Student: The target is a YozE family protein from Bacillota: MKFIIWLKHIKEINRPVGDLAYDILRDRNFPNSNNYADMSSYLERKLDRNQFKMFEKLYELYKSDIN

The starting nanobody, numbered sequentially, is: QVQLVESGGGSVQAGGSLRLSCAASGNTSSIYAMGWFRQAPGKEREGVAALRWYTGRTYYADSVKGRFTVSLDNAKNTVYLQMNSLKPEDTALYYCAASTKVFYSGYLRPGSYDYWGQGTQVTVSA

Folding the sequences together gives this model.
């Protein structure tokens, strides 16, 4: 399962993780490769330090969940 | 396209209250965020308050926290700015703005927004 598809299942989880999920799902420029390096590089340019830590935690949950 | 129409500006004495309204029309389903900005003579336009359209999370400049409240009426596609305990330094031309682009952060930055209202004057006398 791709990260972006997985986000559709969890976007109703409470904030602030929910805010980040909604942003990614609405971002037409978000990488479509499902490649962590592409996604993390893109978001590193967009997110502040705290938001990026939220992304990292969210991605670890995704990896754990799809196993 | 999104169109924004502001109302509610005026003159009030210090300590008073005003409520600004911003009615959005057109392709409102494309709105990501809306905000209120102000510009006093000789100053740069600055962010006052903003909200995320779909999640409702709000953002405030430190200078207005506890005094101003931004809110959304989804049924009317209208954003409000309730301004209480007004001070002479709140005197400015107030603008409503909307963005249809995702920008993740910078909710109080004018450059994040692509649609703007005409502005409504708020004057607070000592």

Tutor: All structures and binding outcomes here are computed, and none has been tested by experiment.

Student: The first round pairs the binder mutations Thr55→Ser and Tyr104→Trp. What do the original residues touch?

Tutor: Thr55, in CDR2, hydrogen-bonds to target Asp19 and rests against Tyr22. Tyr104, in CDR3, nestles among target Leu20, Asp23, Ile24, Leu43, Lys46 and Leu47, hydrogen-bonding to Asp27 and, through a backbone contact, Gln51. The modelled interface deteriorates sharply, leaving no reliable placement. Tryptophan may be too bulky, but either mutation could be responsible.

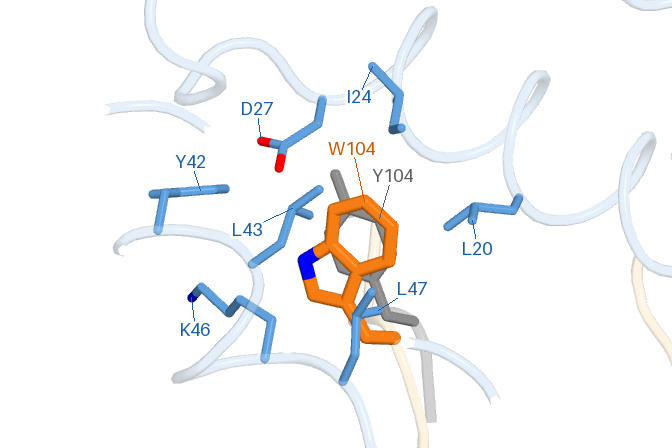
Tyr104→Trp overlaid on the earlier pose near target Leu20, Asp27 and Leu43, with the old side chain gray, the new orange and target residues blue. These views use one predicted model apiece and draw its polar contacts as dashes; only those that persist from model to model count as bonds in the text.

Student: What about Thr55→Asn alone, at that contact with Asp19 and Tyr22?

Tutor: By the model, this design is far more likely to bind, and it becomes the template. Asn55 keeps a hydrogen bond to Asp19 and adds one to the target's Ile13 backbone, although binder Tyr54 loses touch with Arg26. The longer amide probably reaches a loop that threonine cannot.

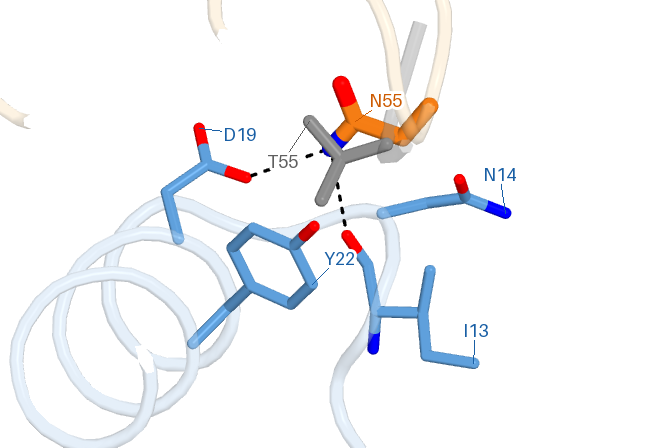
Thr55→Asn with target Ile13, Asn14, Asp19 and Tyr22.

Student: Tyr104→Phe removes the hydroxyl from the ring beside target Asp27. What happens?

Tutor: The modelled interface deteriorates badly. Phe104 only grazes Asp23 and Gln51, and binder Tyr54's renewed contact with Arg26 does not compensate. The hydroxyl's bond to Asp27 seems to hold the ring in its pocket.

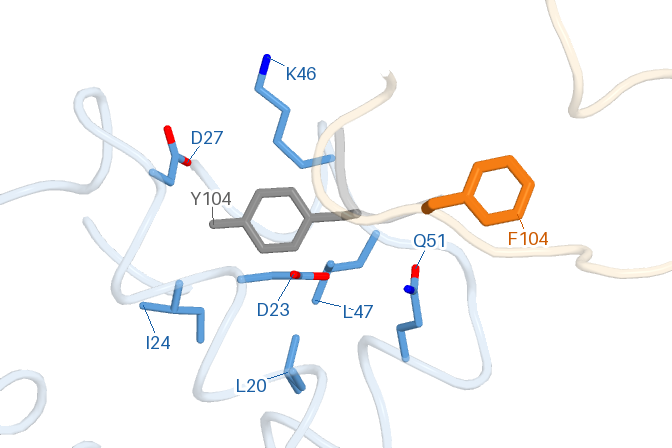
Tyr104→Phe with target Leu20, Asp23, Asp27 and Leu47.

Student: Could Tyr104→Lys replace that hydrogen bond to Asp27 with a salt bridge?

Tutor: The variant is much less likely to bind, by the model, and has no dependable pose. A flexible, charged chain is presumably a poor substitute for a ring among leucines and isoleucine.

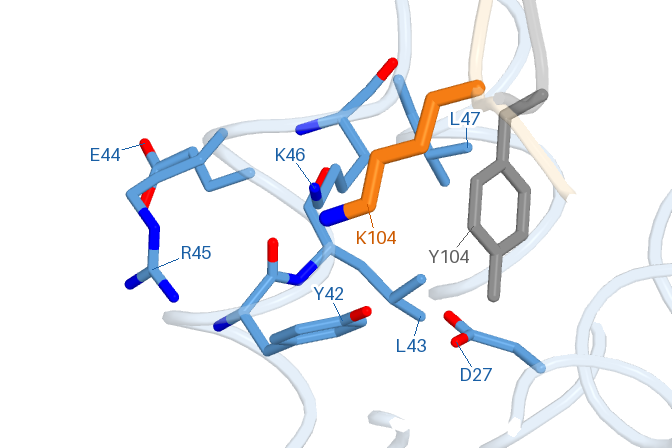
Tyr104→Lys overlaid on the earlier pose near target Asp27, Leu43 and Lys46.

Student: And Tyr104→Gly, removing the side chain that lies against Leu20, Ile24 and Leu43?

Tutor: Again the modelled interface deteriorates severely, with no convincing placement. Glycine would leave the pocket empty and may also loosen CDR3.

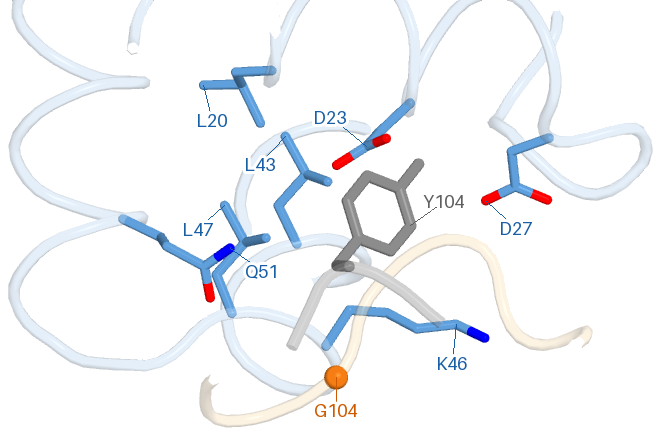
Tyr104→Gly with target Leu20, Asp27, Leu43 and Leu47.

Student: Next is Arg57→Tyr, in CDR2. What does the arginine do?

Tutor: It forms a salt bridge with target Asp19 and a hydrogen bond to the Asn14 backbone. With tyrosine, the model rates binding less likely. Tyr57 leans on and hydrogen-bonds to Arg15, and binder Ile31 gains a backbone bond with Arg26, but these apparently cannot repay the lost charge pairing.

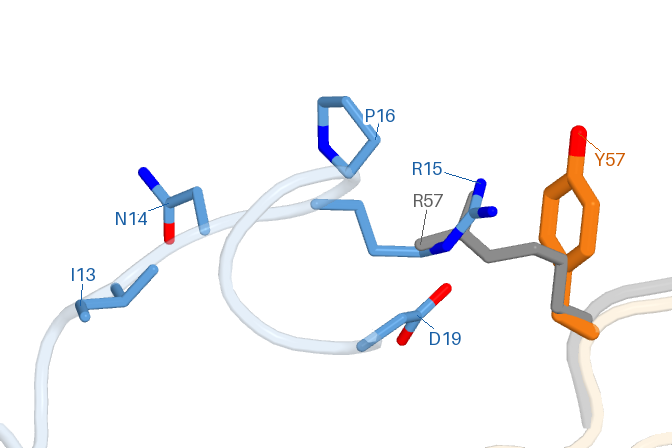
Arg57→Tyr with target Asn14, Arg15 and Asp19.

Student: Ser105, in CDR3, hydrogen-bonds to the target's Lys46 backbone. How does Ser105→Asn fare?

Tutor: The modelled interface improves, so Asn105 joins the template. It keeps that bond while also touching and hydrogen-bonding to Gln51, and binder Tyr32 now meets Arg26. The amide seems able to bridge partners that serine is too short to span.

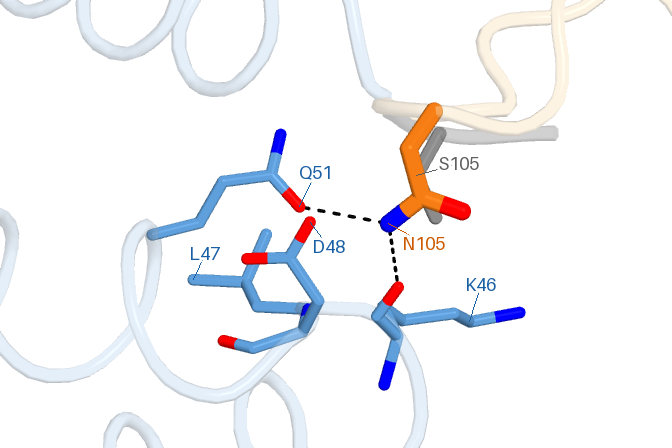
Ser105→Asn with target Lys46, Leu47, Asp48 and Gln51.

Student: Now Tyr54→Arg comes with Ser112→Asn. Where do they sit?

Tutor: Tyr54, in CDR2, lies against target Tyr22, while Ser112 has no lasting contact. Together the mutations make binding more likely, by the model, and both are kept. Arg54 stays on Tyr22 and forms a salt bridge with Glu12, despite approaching the positive Lys11. Binder Thr100 gains a backbone bond with Arg26, and Asn112 stays clear of the target. The new charge pair may help, but this round cannot separate the mutations.

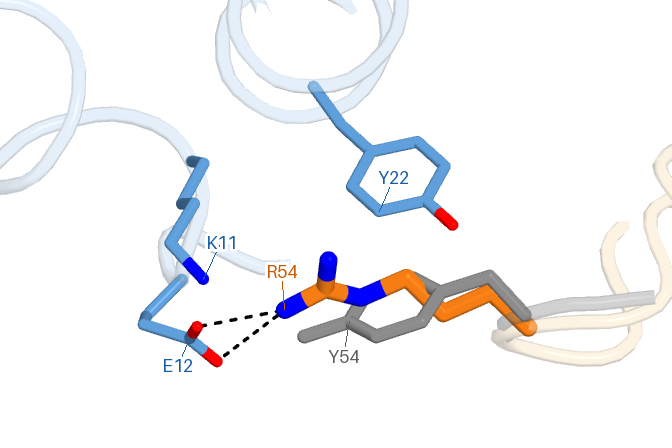
Tyr54→Arg with target Lys11, Glu12 and Tyr22.

Student: What of Tyr107→Phe, at a CDR3 residue that just brushes target Asp23?

Tutor: The modelled interface improves, and the template takes Phe107. It has no steady target contact itself. Elsewhere, binder Arg54 leaves Glu12 and the nearby charge of Lys11 to pair with Asp19, and Asn55 bonds to Asn14. Any benefit looks indirect, and the contacts do not explain how it arises.

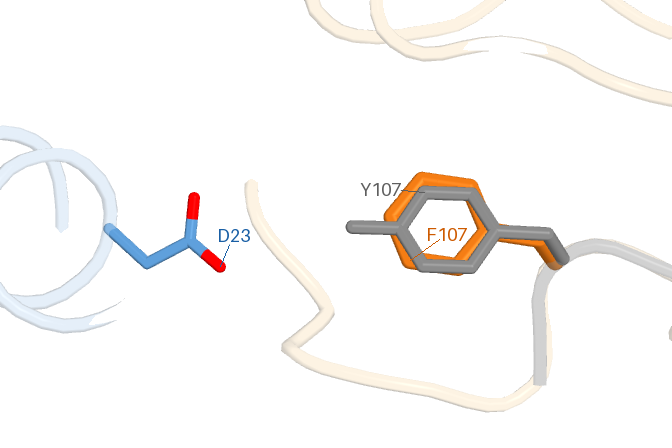
Tyr107→Phe with target Asp23.

Student: Tyr104→His puts a different polar ring between target Asp27 and the leucines. How does it do?

Tutor: Binding becomes far less likely, by the model, and no trustworthy pose emerges. Histidine may be too short to reach Asp27 and too polar for the surrounding hydrophobic side chains.

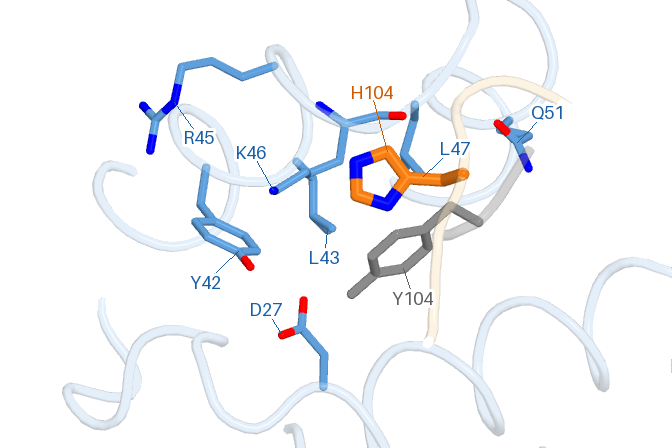
Tyr104→His overlaid on the earlier pose near target Asp27, Leu43 and Leu47.

Student: What do Tyr32→Glu and Arg52→Tyr replace?

Tutor: Tyr32, in CDR1, hydrogen-bonds to target Asp23 and rests on Arg26. Arg52, in CDR2, forms salt bridges with Asp19 and Asp23. The modelled interface deteriorates greatly, and the binder cannot be placed with confidence. Adding a negative charge and removing a positive one probably suits these aspartates poorly, though each mutation's share is unknown.

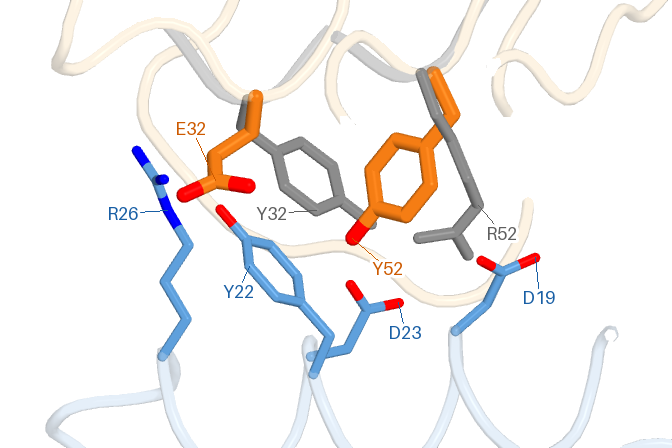
Tyr32→Glu and Arg52→Tyr overlaid on the earlier pose near target Asp19, Asp23 and Arg26.

Student: Then comes Ile31→Glu with Tyr104→Lys. Ile31 only skims target Arg26, while Tyr104 fills the pocket by Asp27. What results?

Tutor: This pair is far less likely to bind, by the model, and yields no credible pose. Lys104 alone did the same in an earlier template, so we learn little about Glu31 except that it offers no rescue.

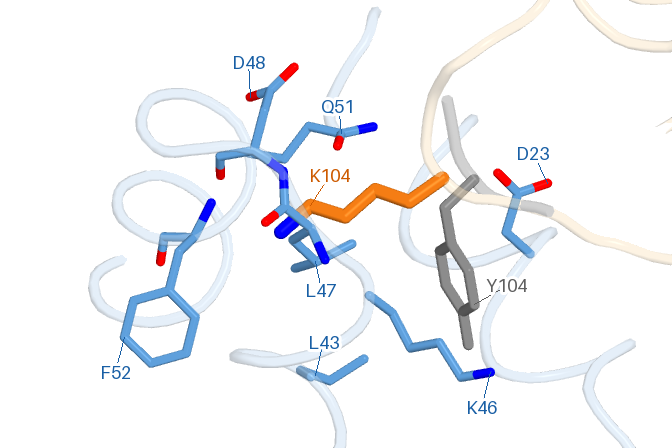
Tyr104→Lys overlaid on the earlier pose near target Asp23, Leu43, Lys46 and Leu47.

Student: Asn105 bonds to target Gln51 and the Lys46 backbone. What does Asn105→Asp do?

Tutor: The modelled interface deteriorates. Asp105 loses both bonds and sits close to the negative Asp48. Although similar in shape, aspartate lacks the amide's hydrogen-bond donor and is probably repelled there.

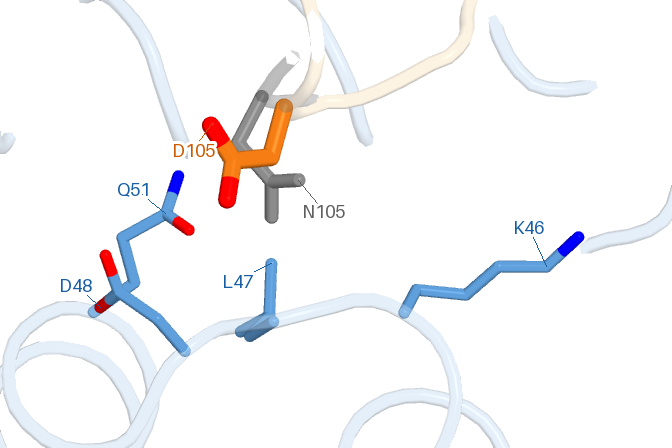
Asn105→Asp with target Lys46, Asp48 and Gln51.

Student: Arg54→Tyr restores the starting residue. What is the arginine touching by now?

Tutor: It pairs with target Asp19, lies on Tyr22 and hydrogen-bonds to the backbones of Lys11 and Gly18. The reversal is less likely to bind, by the model. Tyr54 retains Tyr22 and hydrogen-bonds to Asp19, but the salt bridge and backbone bonds go, as does binder Thr100's bond with Arg26. This isolates position 54 and suggests that arginine's charge and reach matter in this template.

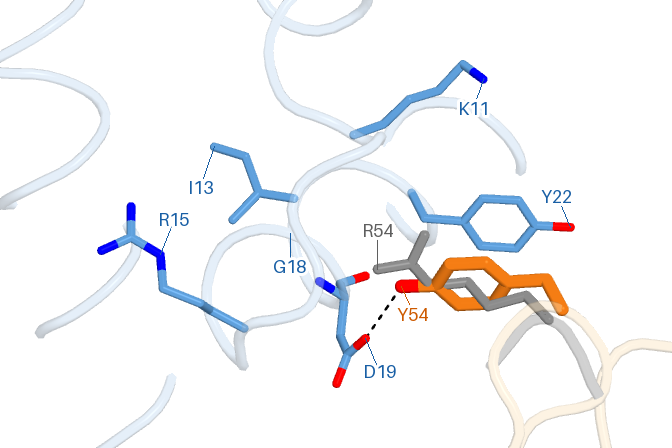
Arg54→Tyr with target Lys11, Gly18, Asp19 and Tyr22.

Student: How about Tyr32→Arg, where the ring contacts target Asp23 and Arg26?

Tutor: The modelled interface deteriorates. Arg32 makes a salt bridge with Asp23 but gives up Arg26. Binder Ser30 also loses its backbone bond with Arg26, and Val102 leaves Asp23, although Arg57 gains contact with Pro16. A neutral ring may fit between opposite charges better than a charged side chain does.

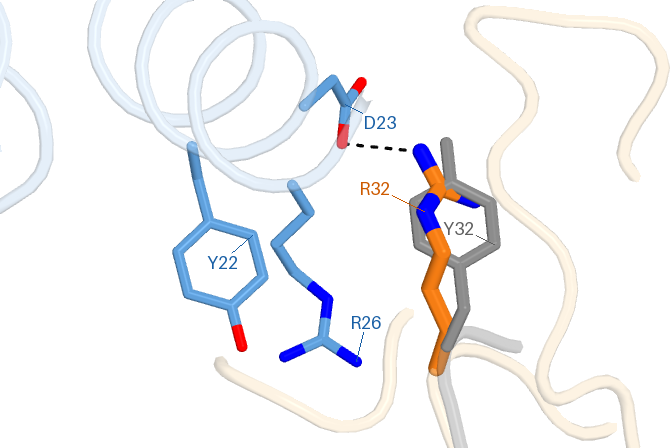
Tyr32→Arg with target Tyr22, Asp23 and Arg26.

Student: Ser30, in CDR1, has that backbone bond with target Arg26. What follows from Ser30→His?

Tutor: The modelled interface is essentially unchanged, and the template keeps serine. His30 makes the same bond, which probably depends little on the side chain.

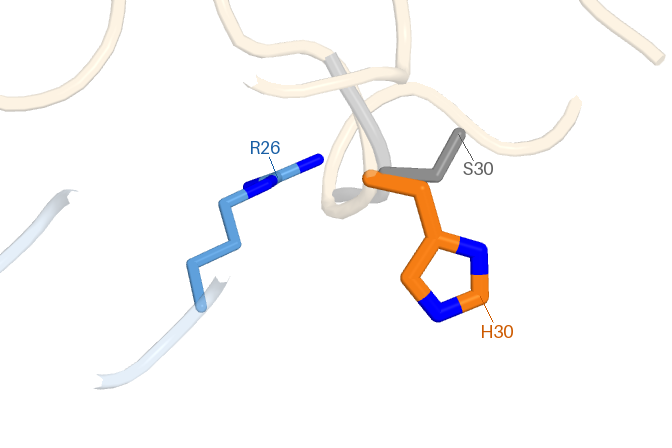
Ser30→His with target Arg26.

Student: And Tyr104→Ala, leaving a methyl group where the ring meets Leu20, Ile24 and Asp27?

Tutor: The model finds binding much less likely and settles on no reliable pose. Alanine presumably neither fills the pocket nor reaches Asp27.

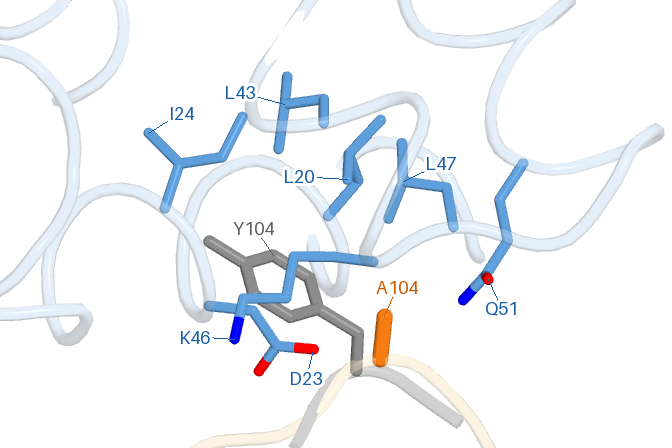
Tyr104→Ala overlaid on the earlier pose near target Leu20, Ile24 and Leu43.

Student: Which design is best overall?

Tutor: The template carrying Tyr54→Arg, Thr55→Asn, Ser105→Asn, Tyr107→Phe and Ser112→Asn. Its interface is confidently predicted, and by the model it is far more likely to bind than the starting design. Its sequence is: QVQLVESGGGSVQAGGSLRLSCAASGNTSSIYAMGWFRQAPGKEREGVAALRWRNGRTYYADSVKGRFTVSLDNAKNTVYLQMNSLKPEDTALYYCAASTKVFYNGFLRPGNYDYWGQGTQVTVSA

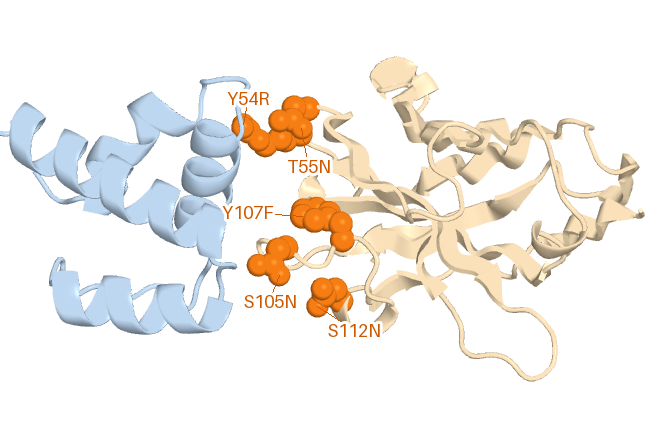
The whole final complex, with the target pale blue, the binder pale orange and side chains that differ from the start as orange spheres.

Student: So what does this target want from a binder?

Tutor: The predictions favor tyrosine at binder position 104 above all, with a ring to lie among target Leu20, Ile24, Leu43 and Leu47 and a hydroxyl for Asp27. No replacement tried there comes close. Beside it, they favor a neutral amide at 105 for Gln51 and the Lys46 backbone.

In CDR2, they favor positive charge around target Asp19, supplied by arginines at 54 and 57 and probably 52, which is only tested in a pair. Asparagine at 55 adds hydrogen bonds to Asp19 and the neighboring loop. Along the target's Asp23 and Arg26, they favor tyrosine at 32, supported by Val102 and backbone bonds at 30 and 100. Phe107 appears to help indirectly, and Asn112 has no demonstrated role.

They disfavor disturbing Tyr104, trading the CDR2 arginines for tyrosine, placing an acid near target Asp48, and swapping the ring at 32 for a charge, even one that makes a salt bridge.